# A minibinder on the helices and loops of TsaB

The surface this binder covers is a largely nonpolar stretch of helices, bordered by loops bearing aromatic side chains. It belongs to Prosthecochloris TsaB, the dimerization subunit of the tRNA threonylcarbamoyltransferase complex. The 81-residue minibinder meets it with several strands and a long loop.

Target sequence: MLAIECSHRSVSVACSDGHHVTERCLDAWQKTAESMVPLAGRVLDEAGLKASELDAVAVSAGPGSFTALRIGMATAKGLAFGVNVPLLPVSTMEALAVCAARYTGQSCVVPLIPARKDEYYYTLWQKECREEWDEFRDISYAPVGAIAASVCAQRRDCVVTCREPDAVRHVLLQSGMNVVPADFFTASALLPLALADLAAGRVRELADIVPAYHQVFRPRDAGL

Starting binder: FSGIIPLFEVWKPDVEETDDPPEDPNMDVFVYGPMKDPNGNEAIAVVRIISKGKVIRIYIFVDDNGKLSLTVKKLDAKDDN

Folding the sequences together gives this model.
Amino acid sequence: MLAIECSHRSVSVACSDGHHVTERCLDAWQKTAESMVPLAGRVLDEAGLKASELDAVAVSAGPGSFTALRIGMATAKGLAFGVNVPLLPVSTMEALAVCAARYTGQSCVVPLIPARKDEYYYTLWQKECREEWDEFRDISYAPVGAIAASVCAQRRDCVVTCREPDAVRHVLLQSGMNVVPADFFTASALLPLALADLAAGRVRELADIVPAYHQVFRPRDAGL
Amino acid sequence: FSGIIPLFEVWKPDVEETDDPPEDPNMDVFVYGPMKDPNGNEAIAVVRIISKGKVIRIYIFVDDNGKLSLTVKKLDAKDDN
């Protein structure tokens, strides 16, 4: 399985042969389109895998950068179609939450993904409730101060994580909340979720797979 | 590229405002099936990205040994024929 993470700030590609994970990361958000396919080829070569040996392609589906998600999705669709394998979209928020819980050892995490000016996509993710978690119900969008207030009203033992912690640290500290840098979040974080979907037969047609944009006005209420 | 029908257009919703790193929220992204590149080599897919009067074409190849490679062609949108 080959995984492509292209949702915000950086690009990463990982592959698994079922035993080992090979991964490369670049800070290339301005050159995402030009960097992704060479990066995927390099990861396959280092793993000793051919493109024809892939069983699926996984891709981060959002939330995240509108432009990065579309470029990542287009490249993943092109690869999956060209090598004739399924494409497995993975919620960026779920992958980040699961990975953050594992990295921090915390059972409650609040991942932040930049949305628009001073606002973030977030979820209150709880390890004990992961099977009930739903990306269209449980992803919200707010300024970081409102996120801190909402989280403190529900749980006091959560850790916040994001890729740019300095942008939010001062506001979170006012609410007694620390932020852990999300440097651990790479394409390898997509693999467990995508493998679970593949094993369960949860495979969609390529034409039906689109990025999950998670609009400010909640997609269910504003854009159905 | 005129007259070629893409396999996929990566649809974009109307968004009011974004903190997207790119400066062009109106970027168009298309995916095409197998076609020849300008040198006559058969690509398995082409990704075409159009932004601010510029076009990037990414030709994706898998050779007979299963090795993945690409070529990139950059041009002005007026020259994207």

All structures and outcomes here are computed predictions, with no binding measured. Each variant makes one swap in the reference, meaning the best design so far, and is compared with it. Only improvements are carried forward.

## Around target R70

Binder D28, in strand 2, only grazes target R70. What does D28M do?

Result: Predicted binding is reduced. M28 finds no lasting partner, the binder shifts, and its W11 loses a backbone hydrogen bond to target Y213. Aspartate may matter through its charge near the arginine, or by supporting the binder's local shape.

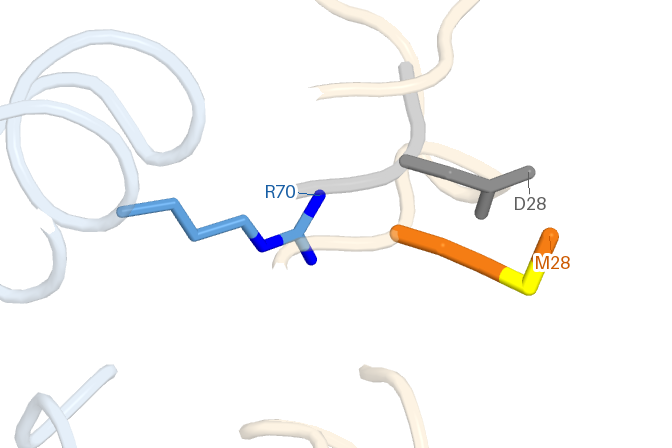
D28M beside target R70, with the old side chain gray, the new one orange and the target's residues blue. In every panel, a dashed line is a polar contact in that particular model; the text goes by what most predictions agree on, which may be fewer bonds.

What if the same aspartate, at the fringe of target R70, becomes aromatic through D28F?

Result: This variant is a far poorer predicted binder. F28 makes no stable contact, while binder F8 parts from target L206 and A207, and binder P13 from target F66. A bulky, uncharged group here seems to unsettle other parts of the interface.

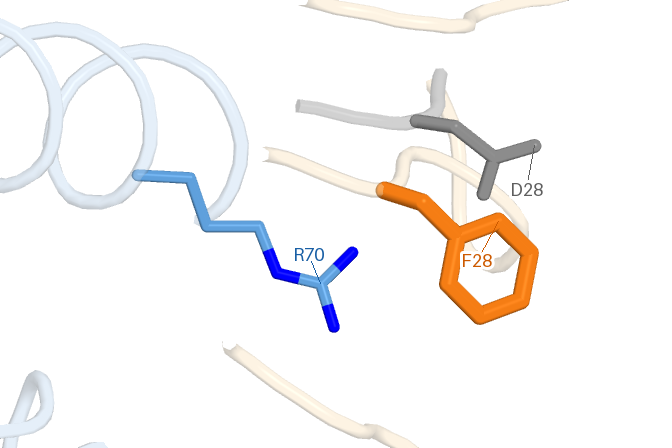
D28F, shown with target R70.

Next door in strand 2, binder V29 rests against target R70. How does V29Y fare?

Result: The modelled interaction gets weaker. Tyrosine reaches target R70, A74 and K77 and hydrogen-bonds to the lysine, but the binder sits differently. The ring probably fits only at the expense of the original arrangement.

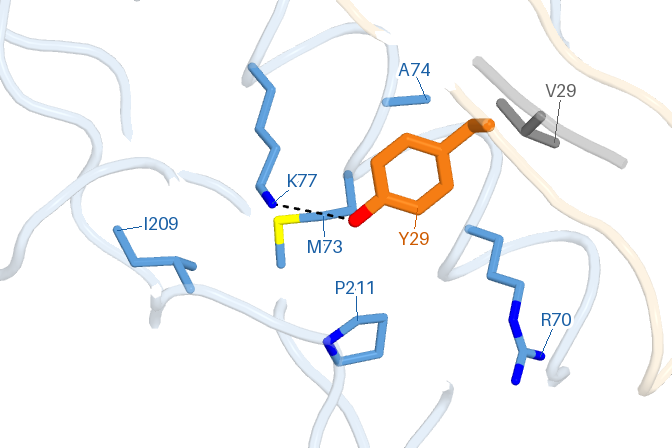
V29Y among target R70, M73, A74 and K77.

Binder M27, in the long loop, lies against target T67 and I71, and its backbone hydrogen-bonds to target R70. What follows from M27Q?

Result: The swap is expected to hurt. The binder adopts another placement, with Q27 holding no consistent contact. Glutamine is about as long as methionine, so the likely problem is trading a nonpolar chain for an amide that prefers water.

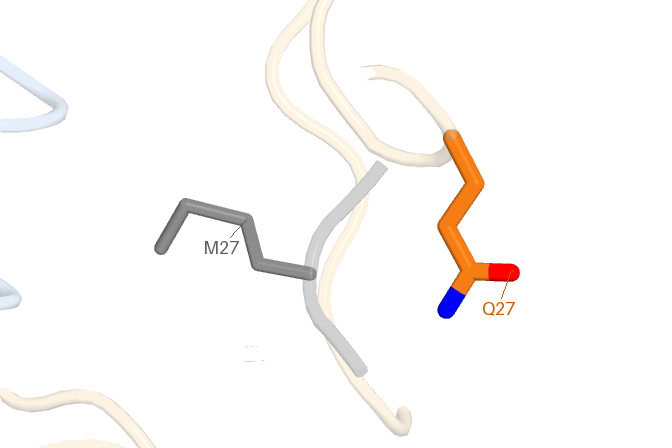
M27Q, with the old binder overlaid on the new pose and no target residue near enough to draw.

Binder loop residue V10 nestles among target R70, A74 and P211, with a backbone hydrogen bond to the arginine. What is the effect of V10D?

Result: Predicted binding is greatly reduced. D10 has no steady partner, and the binder moves, pulling its L7 off target F81 and its F8 off target K77 and L206. New packing by binder V31 and I49 does not compensate. Burying a carboxylate here probably costs more than the nearby arginine can repay.

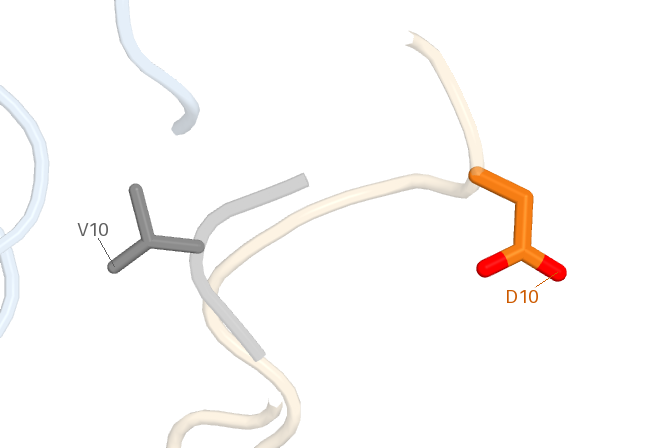
V10D, with the old binder superposed on the new pose and no target residue within drawing range.

## The strands across the helices

Binder L68, in strand 6, fits against target A40, G41, L44 and L79. How does L68W compare?

Result: This variant is expected to be a much weaker binder. It cannot be placed reliably on the target, so its contacts cannot be read. A plausible explanation is that a hollow sized for leucine has no room for tryptophan.

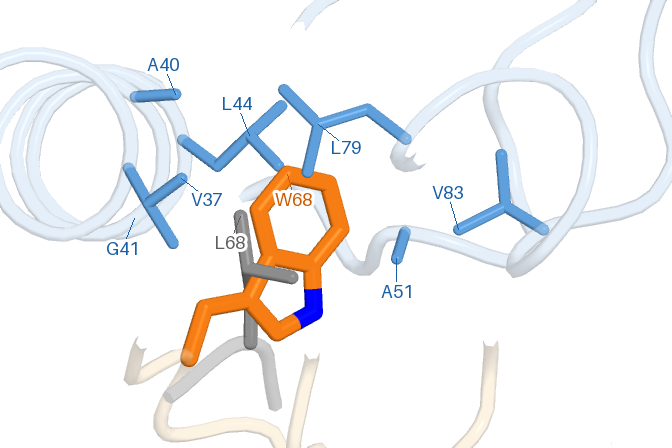
L68W with target residues including A40, G41, L44 and L79.

Back in strand 2, binder D28 makes its marginal contact with target R70. What happens with D28W?

Result: The modelled interaction weakens. W28 gains no firm contact, the binder shifts, and its V10 loses packing against target R70 and P211. Methionine, phenylalanine and tryptophan all fall short, suggesting that small size or negative charge matters here despite little direct contact.

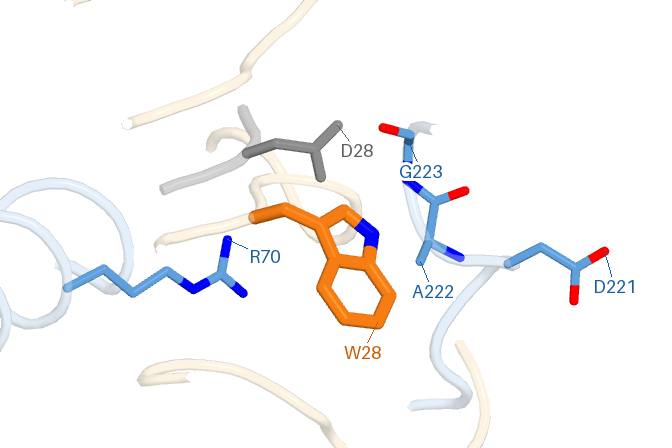
D28W with target R70, D221, A222 and G223.

Binder L70, in strand 6, touches target V37 and P38. What does L70S change?

Result: Predicted binding is improved, and this variant becomes the reference. Serine still meets target V37 but no longer target P38. The contacts alone do not explain the gain; leucine may be too bulky to let the strand settle against the helix.

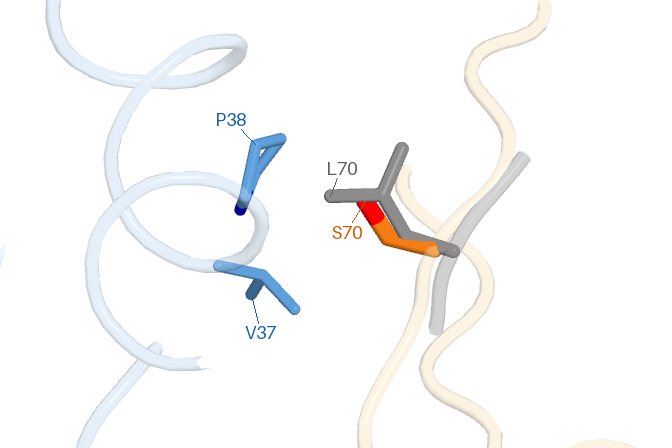
L70S opposite target V37 and P38.

## The binder's loops and strand 5

Binder E23, in the long loop, has a backbone hydrogen bond with target T67. How does the shorter acid of E23D fare?

Result: Predicted binding is essentially unchanged, so E23 stays. D23 only brushes target T67. Gains and losses elsewhere may cancel: binder V15 meets target Q215, for example, while binder P13 leaves target F217.

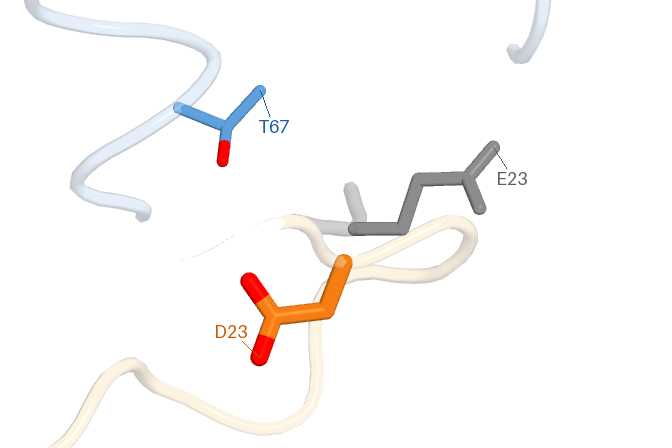
E23D next to target T67.

In another loop, binder N65 scarcely reaches target K50. What comes of N65Y?

Result: The modelled interaction stays about the same, and N65 is kept. Tyrosine also just skims the lysine, so its extra surface probably faces mostly water.

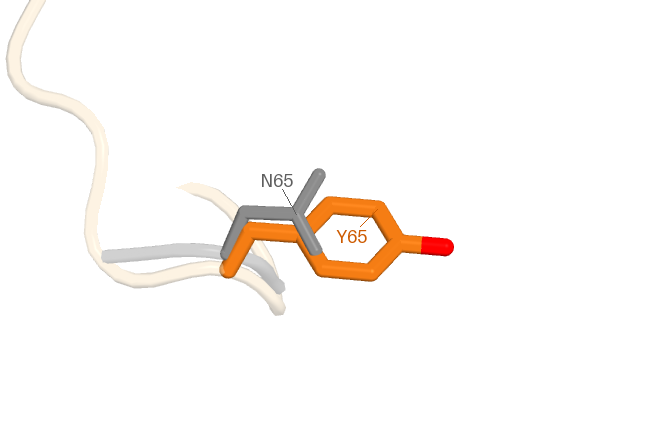
N65Y, with no target residue close enough to show.

Binder K12, in the long loop, lies against target R70, bringing like charges together. What does K12L do?

Result: The swap is expected to make little difference and is not carried forward. Leucine removes the charge pairing and contacts target F66, R70 and Y213. However, binder W11 loses packing with target Y213 and binder M27 with target I71, which may offset any benefit.

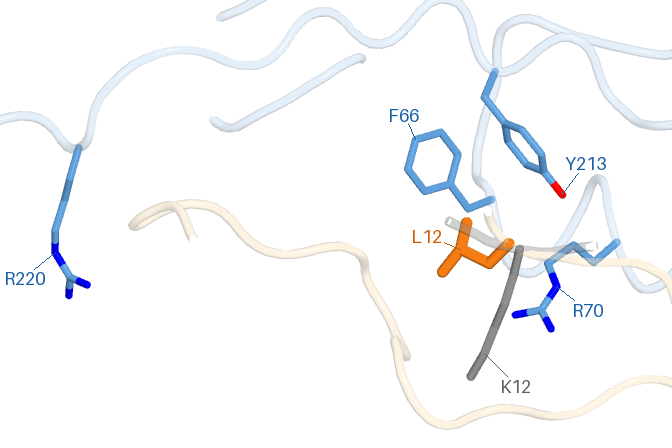
K12L amid target F66, R70, Y213 and R220.

In the reference, neighboring binder W11 leans on target Y213 and P219, and its backbone hydrogen-bonds to that tyrosine. How does W11P compare?

Result: It is a better predicted binder, making W11P+L70S the reference. Proline keeps the backbone hydrogen bond and rests on target V210, and the charge of binder K12 is no longer close to target R70. Shedding the large indole may let the loop seat more comfortably.

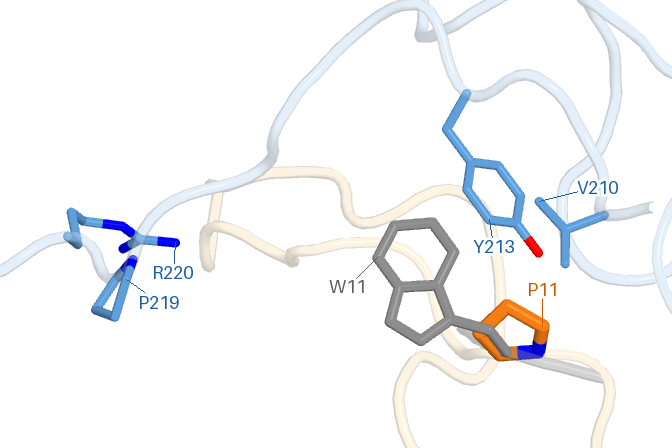
W11P with target V210, Y213, P219 and R220.

In strand 5, binder I60 now contacts target V37 and G78. What is the effect of I60M?

Result: Predicted binding holds about level, and I60 remains. Methionine keeps those partners and adds target T75. Either nonpolar chain appears to fill the space adequately.

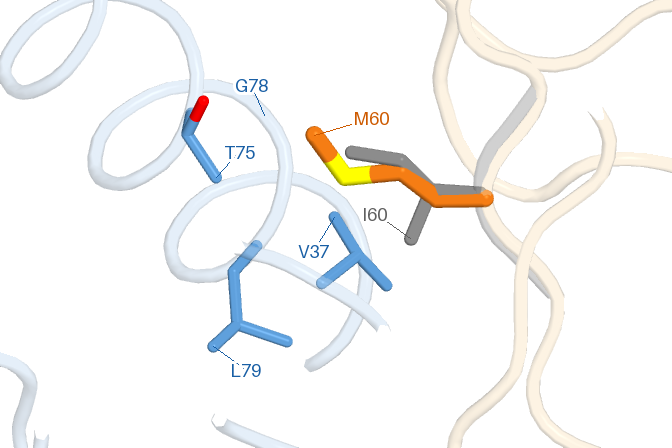
I60M facing target V37, T75, G78 and L79.

Binder P22, in the long loop, sits against target F217. What happens with P22D?

Result: The modelled interaction gets stronger, and the reference becomes W11P+P22D+L70S. D22 makes only glancing contact with target R9, W29 and T67, but binder D24 gains a backbone hydrogen bond to target T67. Removing proline's constraint may free the loop to form it.

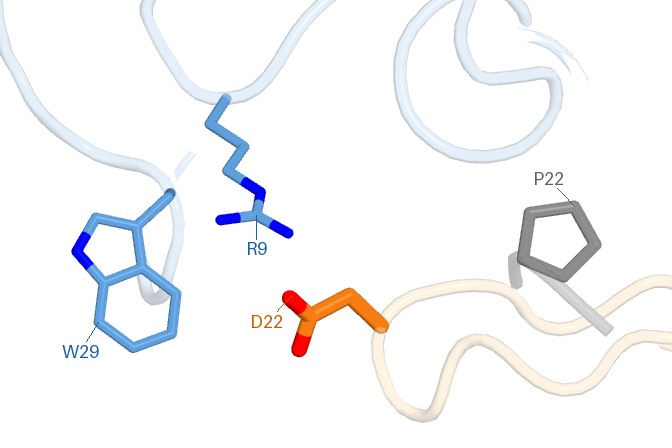
P22D near target R9 and W29, with the old binder overlaid on the new pose.

## Strand 4 and the long loop

Binder V47, in strand 4, covers target A74. What follows from V47S?

Result: This variant is expected to be a weaker binder. Serine makes no lasting contact, and binder V10 and P11 lose backbone hydrogen bonds to target R70, although other contacts form. A small hydroxyl side chain is probably a poor cover for this nonpolar patch.

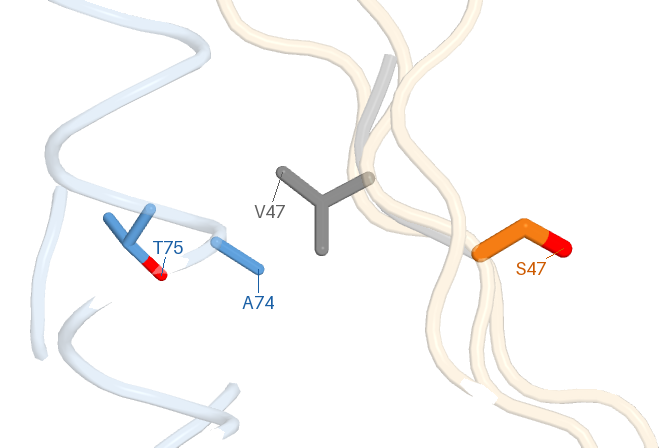
V47S beside target A74 and T75.

On the same strand, binder I44 lies over target G82. How does I44H fare?

Result: Predicted binding is about unchanged, so I44 is retained. Histidine covers the same glycine, while binder M27 picks up target I71 and binder P34 picks up target F81. This spot seems to tolerate polarity, perhaps because it lies near the rim.

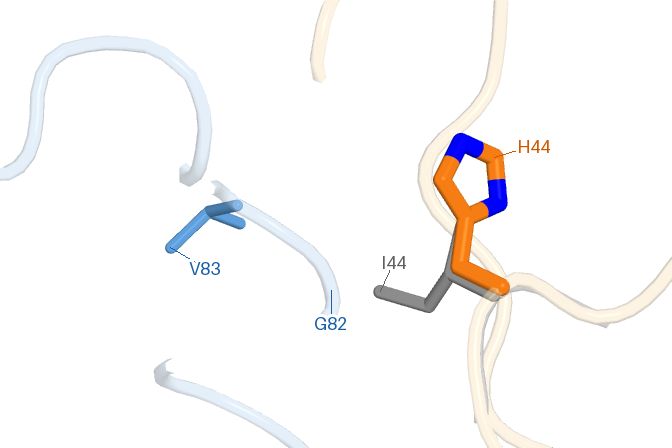
I44H with target G82 and V83.

In the long loop, binder D22 lightly brushes target R9, W29 and T67. What does D22V do?

Result: The swap is expected neither to help nor to hurt, and D22 stays. Valine settles against target W29. Since an uncharged residue does about as well, the earlier gain more likely reflects losing proline than adding charge.

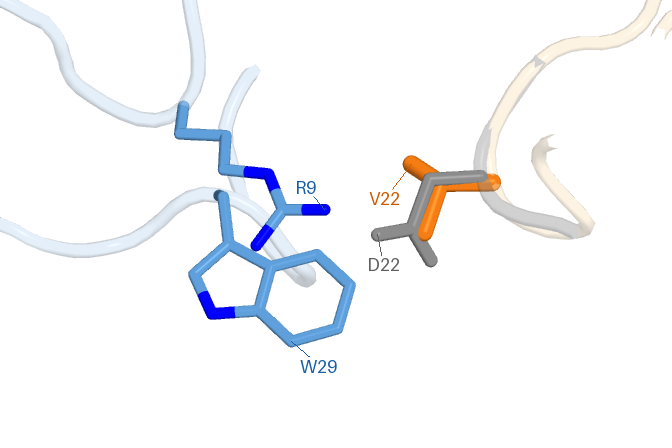
D22V alongside target R9 and W29.

Binder P11, in the same loop, touches target V210 and makes backbone hydrogen bonds to target R70 and Y213. What comes of P11Q?

Result: The modelled interaction is about as strong as before, and P11 is kept. Glutamine gives up the packing but preserves the hydrogen bonds. This suggests that backbone contacts and the absence of tryptophan count for more than proline's rigidity.

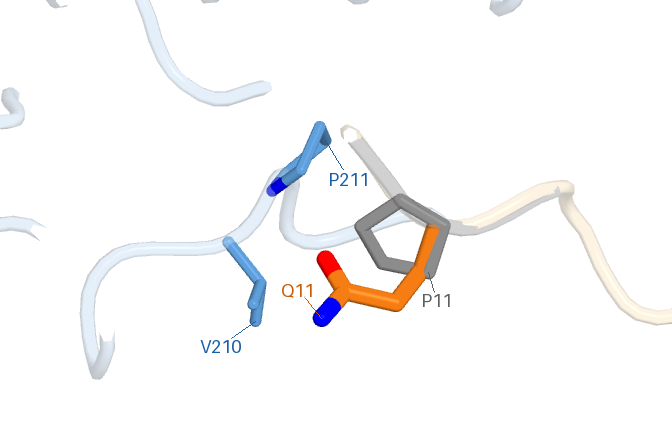
P11Q near target V210 and P211.

## The whole interface

The best design is W11P+P22D+L70S, a far better predicted binder than the start, with a confidently modelled interface.

Final binder: FSGIIPLFEVPKPDVEETDDPDEDPNMDVFVYGPMKDPNGNEAIAVVRIISKGKVIRIYIFVDDNGKLSSTVKKLDAKDDN

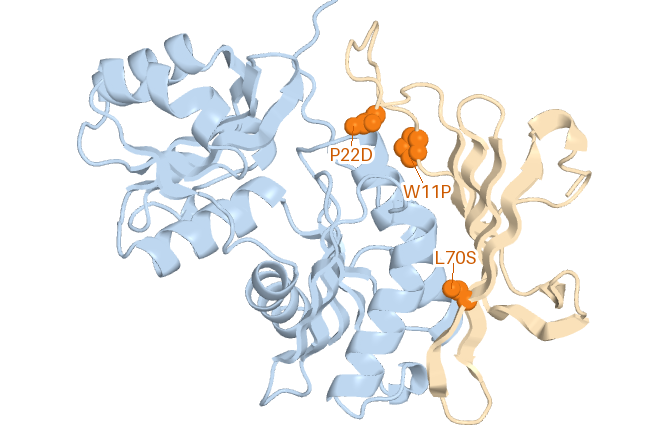
The final complex, with the target pale blue, the binder pale orange and the side chains that differ from the start as orange spheres.

The predictions favor moderately sized nonpolar side chains over the target's helices: binder V10, M27 and V29 around target R70, binder V47 on target A74, and binder L68 against target L44 and L79. They disfavor polar replacements at binder positions 10, 27 and 47, and large rings at 29 and 68. Binder position 28 fares better with aspartate than with bulky nonpolar residues, and position 70 with serine than with leucine.

In the long loop, the predictions favor residues that allow backbone hydrogen bonds to target T67, R70 and Y213. That means proline or glutamine over tryptophan at binder position 11, and aspartate or valine over proline at 22. Binder positions 12, 23, 44, 60 and 65 tolerate the swaps tried. Overall, the modelled interface is best served by a snug nonpolar fit and a well-seated loop, without added bulk that displaces either.